# Side-chain swaps in a nanobody against molybdenum cofactor guanylyltransferase

The target was molybdenum cofactor guanylyltransferase from Sphingomonadaceae.

Target sequence: MSIPPTDDGPTPRILGAVLAGGRSSRFGSDKAAALFAGRPLIDHAADALRPWVDAVVVMGGNRPGAVPDRPRPDLGPLGGLAGALAHARDTGFDTVLTLACDTPHLPDGLLAELTRSAPSVCVDSPTIGYWPASLADTLIAYLADAQDRSVRGWARRCDARPVVASGRIANVNTPADLDRL

Starting nanobody, numbered sequentially along the chain: EVQLLESGGGEVQPGGSLRLSCAASGFTFSYHRMSWYRQAPGKQREWVSTILQDGITYYAESVKGRFTISRDNAKNTLYLQMSSLRAEDTAVYYCATIYRPGSSSTGGGLKPYWGQGTLVTVKP

Backbone model:
Amino acid sequence: MSIPPTDDGPTPRILGAVLAGGRSSRFGSDKAAALFAGRPLIDHAADALRPWVDAVVVMGGNRPGAVPDRPRPDLGPLGGLAGALAHARDTGFDTVLTLACDTPHLPDGLLAELTRSAPSVCVDSPTIGYWPASLADTLIAYLADAQDRSVRGWARRCDARPVVASGRIANVNTPADLDRL
Amino acid sequence: EVQLLESGGGEVQPGGSLRLSCAASGFTFSYHRMSWYRQAPGKQREWVSTILQDGITYYAESVKGRFTISRDNAKNTLYLQMSSLRAEDTAVYYCATIYRPGSSSTGGGLKPYWGQGTLVTVKP
């Protein structure tokens, strides 16, 4: 009996980060705590990450246990990404896989395609992306001086590989959007 | 080649128990997180539970307190002990692992590998 060689080399240590910060005026309340199928959106996002990652953290806000945004609060989703990258670097993760709480359903294959190489970003929902932790200081410096703080601007700056989802990504921006899930 | 083979499914009354097993081969089992998923008729496949390489476990809220994931690295086997079963637990249960094949010259992201599934039926 022969056992074929295992070809499963070193797996990167991946930090999953749920971007749950920010206020949404169209939603009228804390979106991350809004219920879908009896469970908060933030928990749906964390569950979607768990089979792909080695730990999950929540970014932003005053939520218990949240990792702080960098370099300071209130810099939008890039502040959350910067905080996640810094946390990953400081706690021994190689990469960060991000997901926002407003996309509780993901098309099949999206996370597999994103993780093919870093940096990469989902075109249809740029808060979904895959980033090397080594970019932490670069992004923090960028945010200190940048006029364009959009994820798309940052993605262009670091030449992130664009990924097109194979299916529809439903965003939750208002309470009515929950009824359409 | 990665192979995952589930067993232990069957028919059970509400409140009953079953233990699922997944025999794994073709990769270094102890290096990788392992998961269970399930798919009820007409529904999307849903995550049930994950166990990390170091034994840390996570559960979907719908099964927490009723299901226990475990692994035996010496036997390359993943387990799911299910108790207090309900009609809503009726599904095909899949063993899964998600990892990056390391030495492939084509490179690749994390790739999910699935078993064929084992059917669990909880009578109404």

Nothing was measured at the bench; every structure and every effect on binding was a model's prediction.

## P112F

We began in the binder's CDR3, swapping Pro112, which rested against the target's Trp52, for phenylalanine. Grafting P112F onto the starting design, our first reference, was predicted to loosen its grip greatly. The variant could not be placed reliably on the target, perhaps because a rigid aromatic ring did not fit beside Trp52.

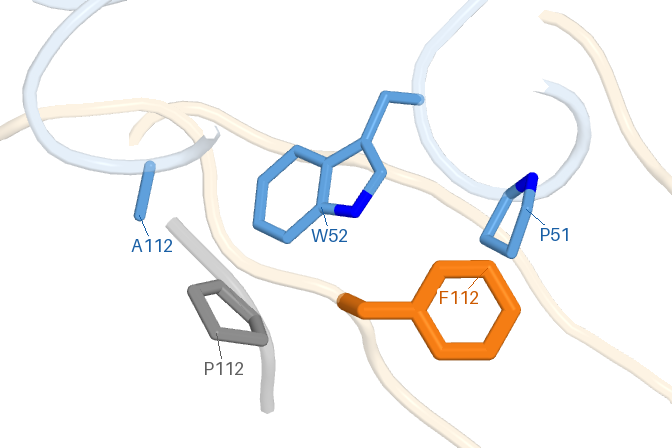
P112F beside the target's Pro51, Trp52 and Ala112, with the old side chain gray, the new one orange and target residues blue. The close-ups each come from a single predicted structure, whose polar contacts are dashed; the description keeps to bonds found in a majority of the models.

## G108F

Gly108, also in CDR3, only grazed the target's Thr115 and Arg116. The G108F variant was predicted to be better able to bind, and it became the reference. Phe108 lay against the target's Pro12, Asp94, Thr95, Ala118, Tyr130 and Pro132, and its backbone hydrogen-bonded to Tyr130. The ring probably filled a partly nonpolar hollow that glycine had left empty.

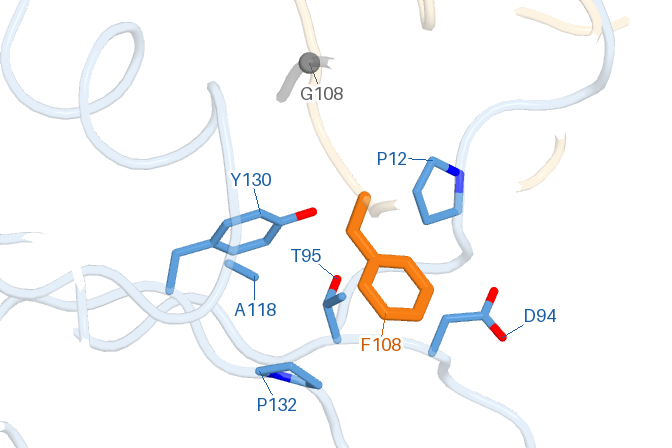
G108F among the target's Pro12, Asp94, Thr95, Ala118, Tyr130 and Pro132, with the old binder laid onto the new pose.

## R100S

Arg100 of CDR3 ran alongside the target's Thr11 and Pro12. When R100S was evaluated, it hurt predicted binding, so arginine stayed. Serine kept Thr11 but lost Pro12, and the binder's Phe108 left the target's Ala118. A new backbone hydrogen bond from the binder's Gly107 to Ala118 apparently could not make up for the shorter reach.

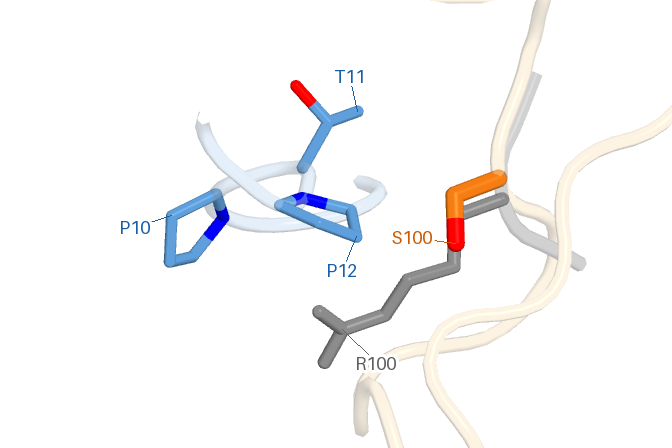
R100S near the target's Pro10, Thr11 and Pro12.

## R100Y

R100Y replaced that same arginine, beside the target's Thr11 and Pro12, with an aromatic residue. The predicted outlook was strongly negative, and no dependable pose emerged. Taken with serine, this suggested that the site favored arginine's flexible length or its charge over mere bulk.

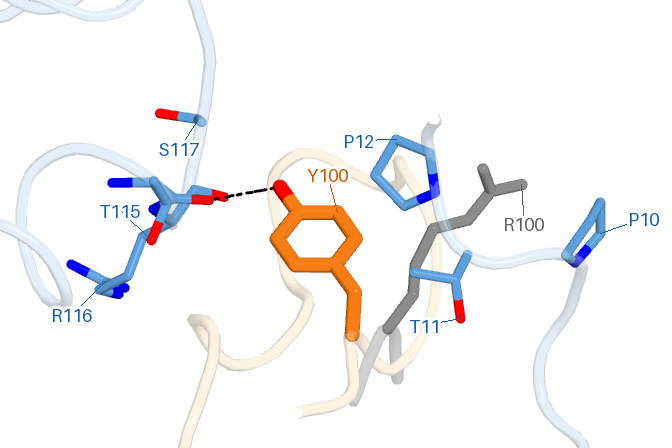
R100Y with the target's Pro10 to Pro12 and Thr115 to Ser117.

## S103N

Ser103 in CDR3 had no lasting contact with the target. Adding S103N improved the modelled grip, and this variant became the reference. Asparagine only brushed the target's Asp7, too little to explain the gain.

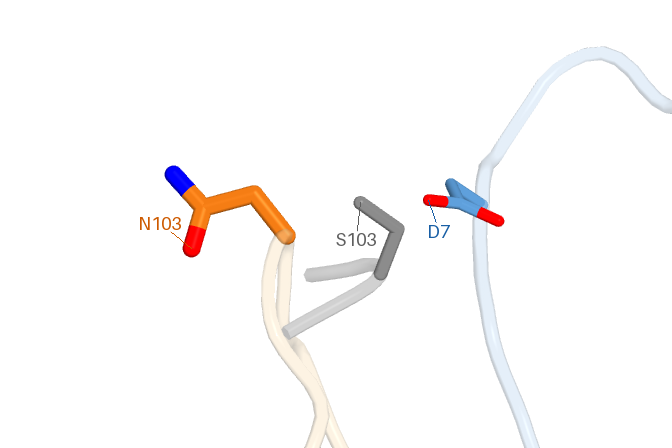
S103N near the target's Asp7.

## F27W, Y31W and R33E

Here three CDR1 swaps came together. Phe27 had grazed the target's Asp8, and Tyr31 had leaned on its Gly9 and Pro10. Arg33 had hydrogen-bonded to the target's Thr11 and the backbone of Trp52 and Val53, while forming a salt bridge with its Asp54.

The F27W, Y31W and R33E variant was expected to be far less able to bind. The nanobody docked differently, with neither tryptophan steadily engaged and Glu33 against the target's Cys158. Putting a negative charge opposite Asp54 was a plausible cause, though this variant could not separate the swaps.

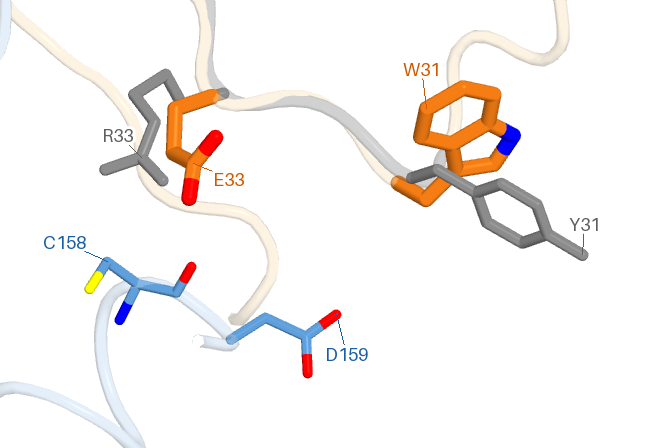
R33E and Y31W with the target's Cys158 and Asp159, the old binder laid onto the new pose.

## R33N

R33N changed only the binder's Arg33, with its hydrogen bonds and its salt bridge to the target's Asp54. On evaluation, the swap badly hurt computed binding. The pose changed again, and Asn33 found no stable partner. A short, neutral amide presumably could not span the groups that arginine had linked.

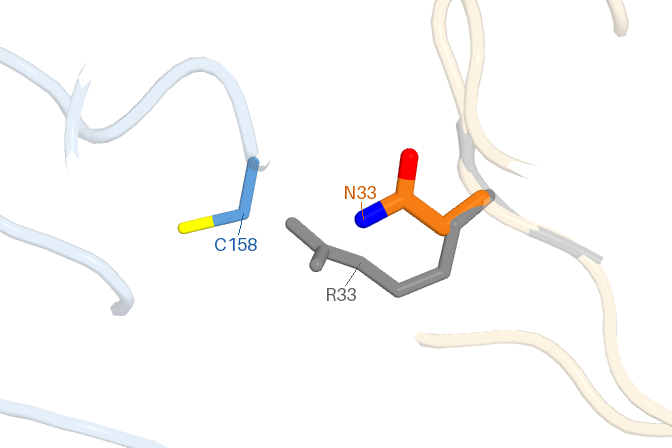
R33N with the target's Cys158, the old binder laid onto the new pose.

## T50V, F108Y and G109Y

Thr50 in CDR2 sat against the target's Pro51. In CDR3, Phe108 occupied its hollow and Gly109 skimmed the target's Thr115 to Ser117. For T50V, F108Y and G109Y together, the predicted outlook was sharply negative, and the reference stood.

The pose shifted. Tyr108 was out of the hollow, Tyr109 rested on the target's Arg116, and the binder's Val50, Tyr37 and Trp47 no longer lay against Pro51. The added bulk in CDR3 may have displaced the binder, but no single swap could be blamed.

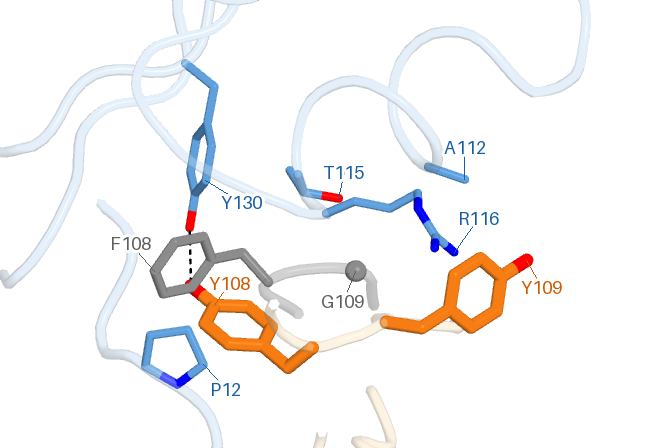
F108Y and G109Y with the target's Pro12, Ala112, Thr115, Arg116 and Tyr130, the old binder laid onto the new pose.

## Y99L

Tyr99 of CDR3 hydrogen-bonded to the target's Thr6 and touched Asp8. Grafting Y99L onto the reference improved its predicted grip, and the swap was carried forward. Leucine nestled against Thr6, while the binder's Gly102 gained a backbone hydrogen bond with the target's Pro5. The smaller side chain may have let the target's N-terminal stretch settle more comfortably along CDR3.

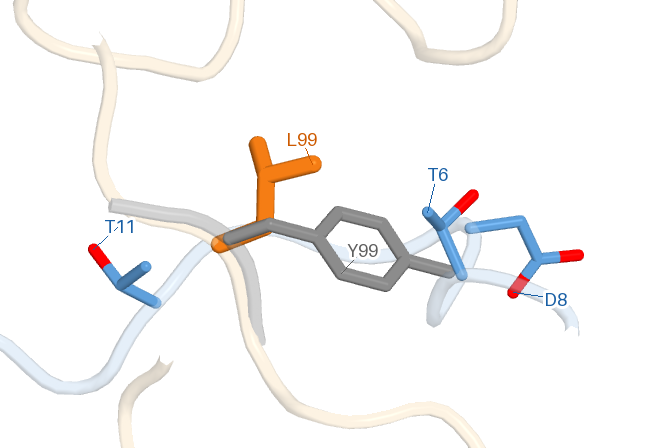
Y99L beside the target's Thr6, Asp8 and Thr11.

## P112R

The binder's Pro112 now touched both Trp52 and Ala112 of the target. The P112R variant was predicted to be about as able to bind, and proline stayed. Arginine kept the Trp52 contact and gave up Ala112. Its flexible chain could probably adapt where phenylalanine's ring had not.

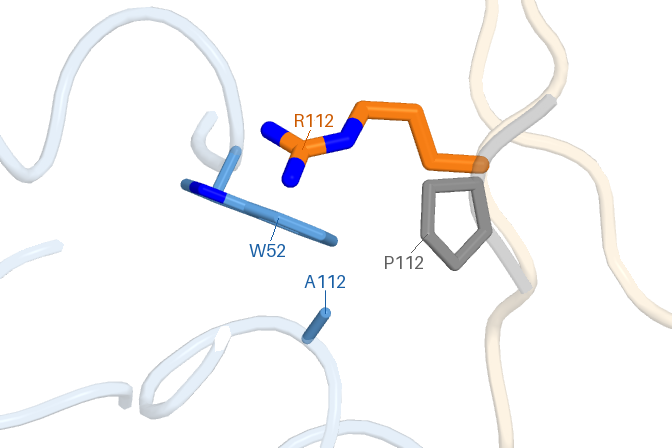
P112R beside the target's Trp52 and Ala112.

## P101A, G102R and N103S

In CDR3, Pro101 lightly touched the target's Pro5 and Asp7, Gly102 held its backbone bond to Pro5, and Asn103 by now had no steady partner. Evaluated together, P101A, G102R and N103S helped predicted binding, giving a new reference with serine restored at 103.

Arg102 lay against Pro5 in place of the hydrogen bond, Ala101 just reached Pro5, and Ser103 stayed free. Altered loop flexibility may have contributed, but the gain belonged to the set.

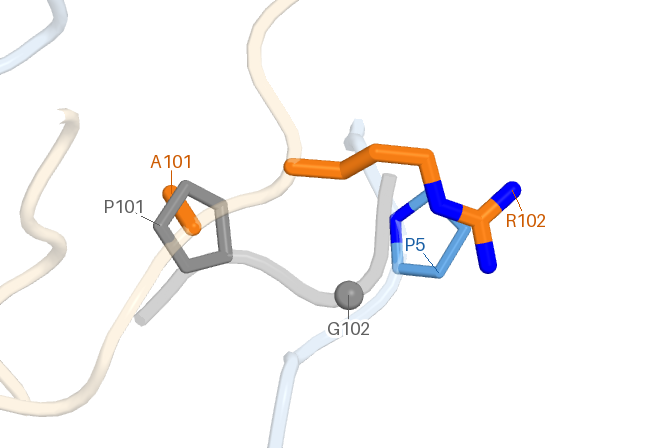
G102R and P101A near the target's Pro5, the old binder laid onto the new pose.

## R102S

R102S shortened the binder side chain that rested on the target's Pro5. The computed outlook was roughly neutral, and the reference kept arginine. Serine made no lasting contact, suggesting that neither arginine's charge nor its contact with Pro5 mattered much.

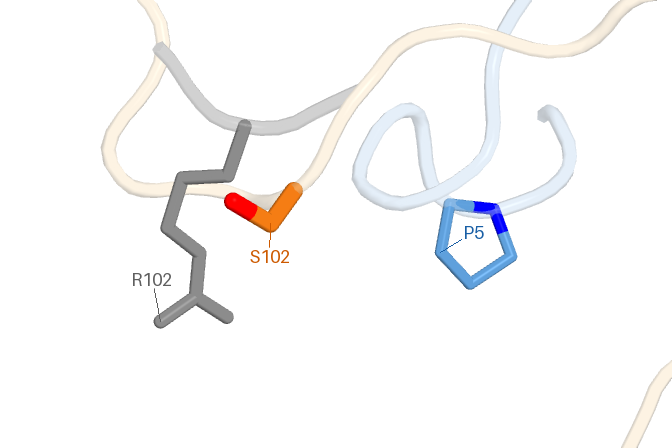
R102S near the target's Pro5.

## R33V

Back in CDR1, Arg33 still joined the target's Thr11, Trp52, Val53 and Asp54. Putting R33V into the reference was predicted to weaken its grip severely. The binder sat differently, with valine barely reaching the target's Leu135. A small nonpolar residue could supply neither the salt bridge nor the side-chain hydrogen bonds that seemed to anchor the pose.

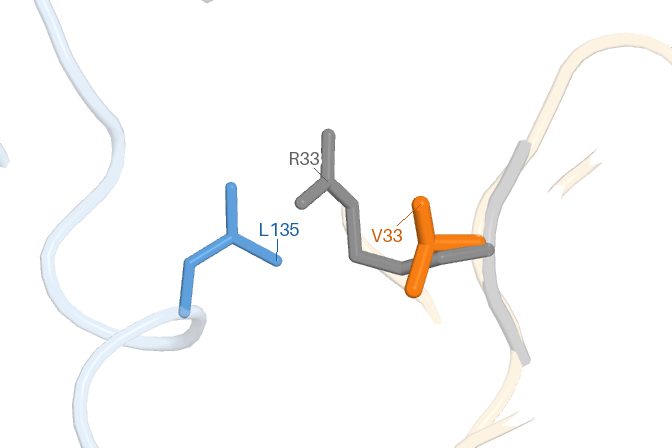
R33V with the target's Leu135, the old binder laid onto the new pose.

## R102W

R102W put tryptophan where the binder's arginine met the target's Pro5. This variant was expected to be much less able to bind. Trp102 reached the target's Ile3, while the binder's Phe108 lost Pro12, Thr95 and Ala118 and touched Asp7 instead. Since serine had been tolerated, the likely trouble was the bulky ring disturbing how CDR3 sat.

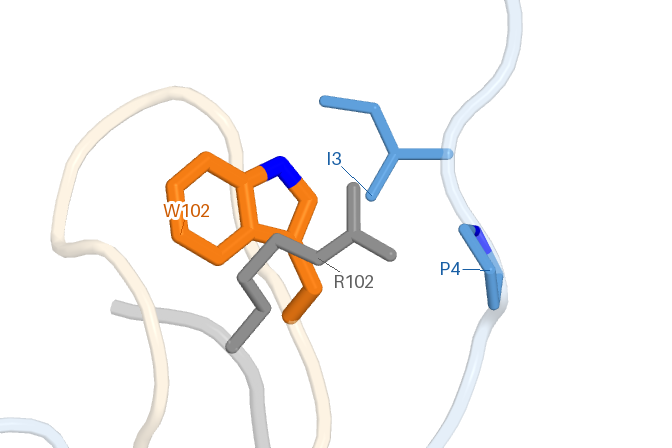
R102W with the target's Ile3 and Pro4, the old binder laid onto the new pose.

## S35D

Ser35 of CDR1 made only glancing contact with the target's Pro51. S35D was evaluated and greatly hurt predicted binding, so serine stayed. No trustworthy pose was found. Aspartate may have forced an unpaired charge against the nonpolar proline ring.

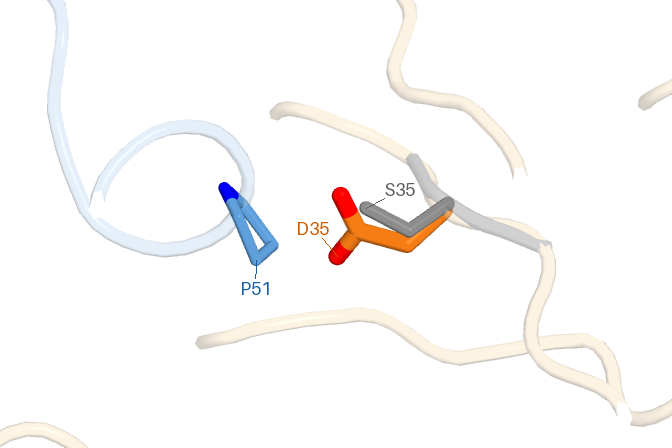
S35D near the target's Pro51, the variant laid onto the earlier design's pose.

## Y99L, P101A, G102R and G108F together

The best design of the series carried these four CDR3 swaps. It was predicted to bind far better than the start, and its interface was modelled with confidence.

Its sequence was: EVQLLESGGGEVQPGGSLRLSCAASGFTFSYHRMSWYRQAPGKQREWVSTILQDGITYYAESVKGRFTISRDNAKNTLYLQMSSLRAEDTAVYYCATILRARSSSTGFGLKPYWGQGTLVTVKP

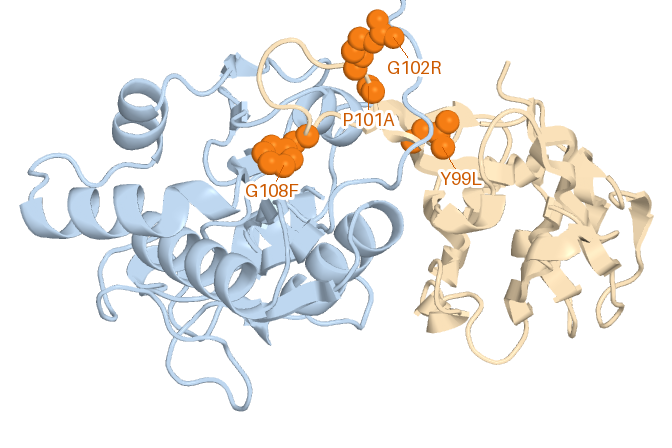
The whole final complex, target pale blue and binder pale orange, with side chains that differ from the start as orange spheres.

So what did this target want? The predictions favored arginine at binder position 33, bridging the target's Thr11, Trp52 and Asp54; arginine at 100, along Thr11 and Pro12; and phenylalanine at 108, in the hollow by Pro12 and Pro132. In the model, the binder's Tyr37, Trp47, Ile98 and Pro112 also gave nonpolar cover to the target's Pro51 and Trp52, and Leu110 lay against Ile14 and Thr115, though of these only Pro112 was varied.

The predictions preferred leucine to tyrosine at 99, and accepted arginine or serine at 102 and proline or arginine at 112. They argued against shortening Arg33 or Arg100, placing an acid at 35, or adding aromatic bulk at 100, 102 or 112.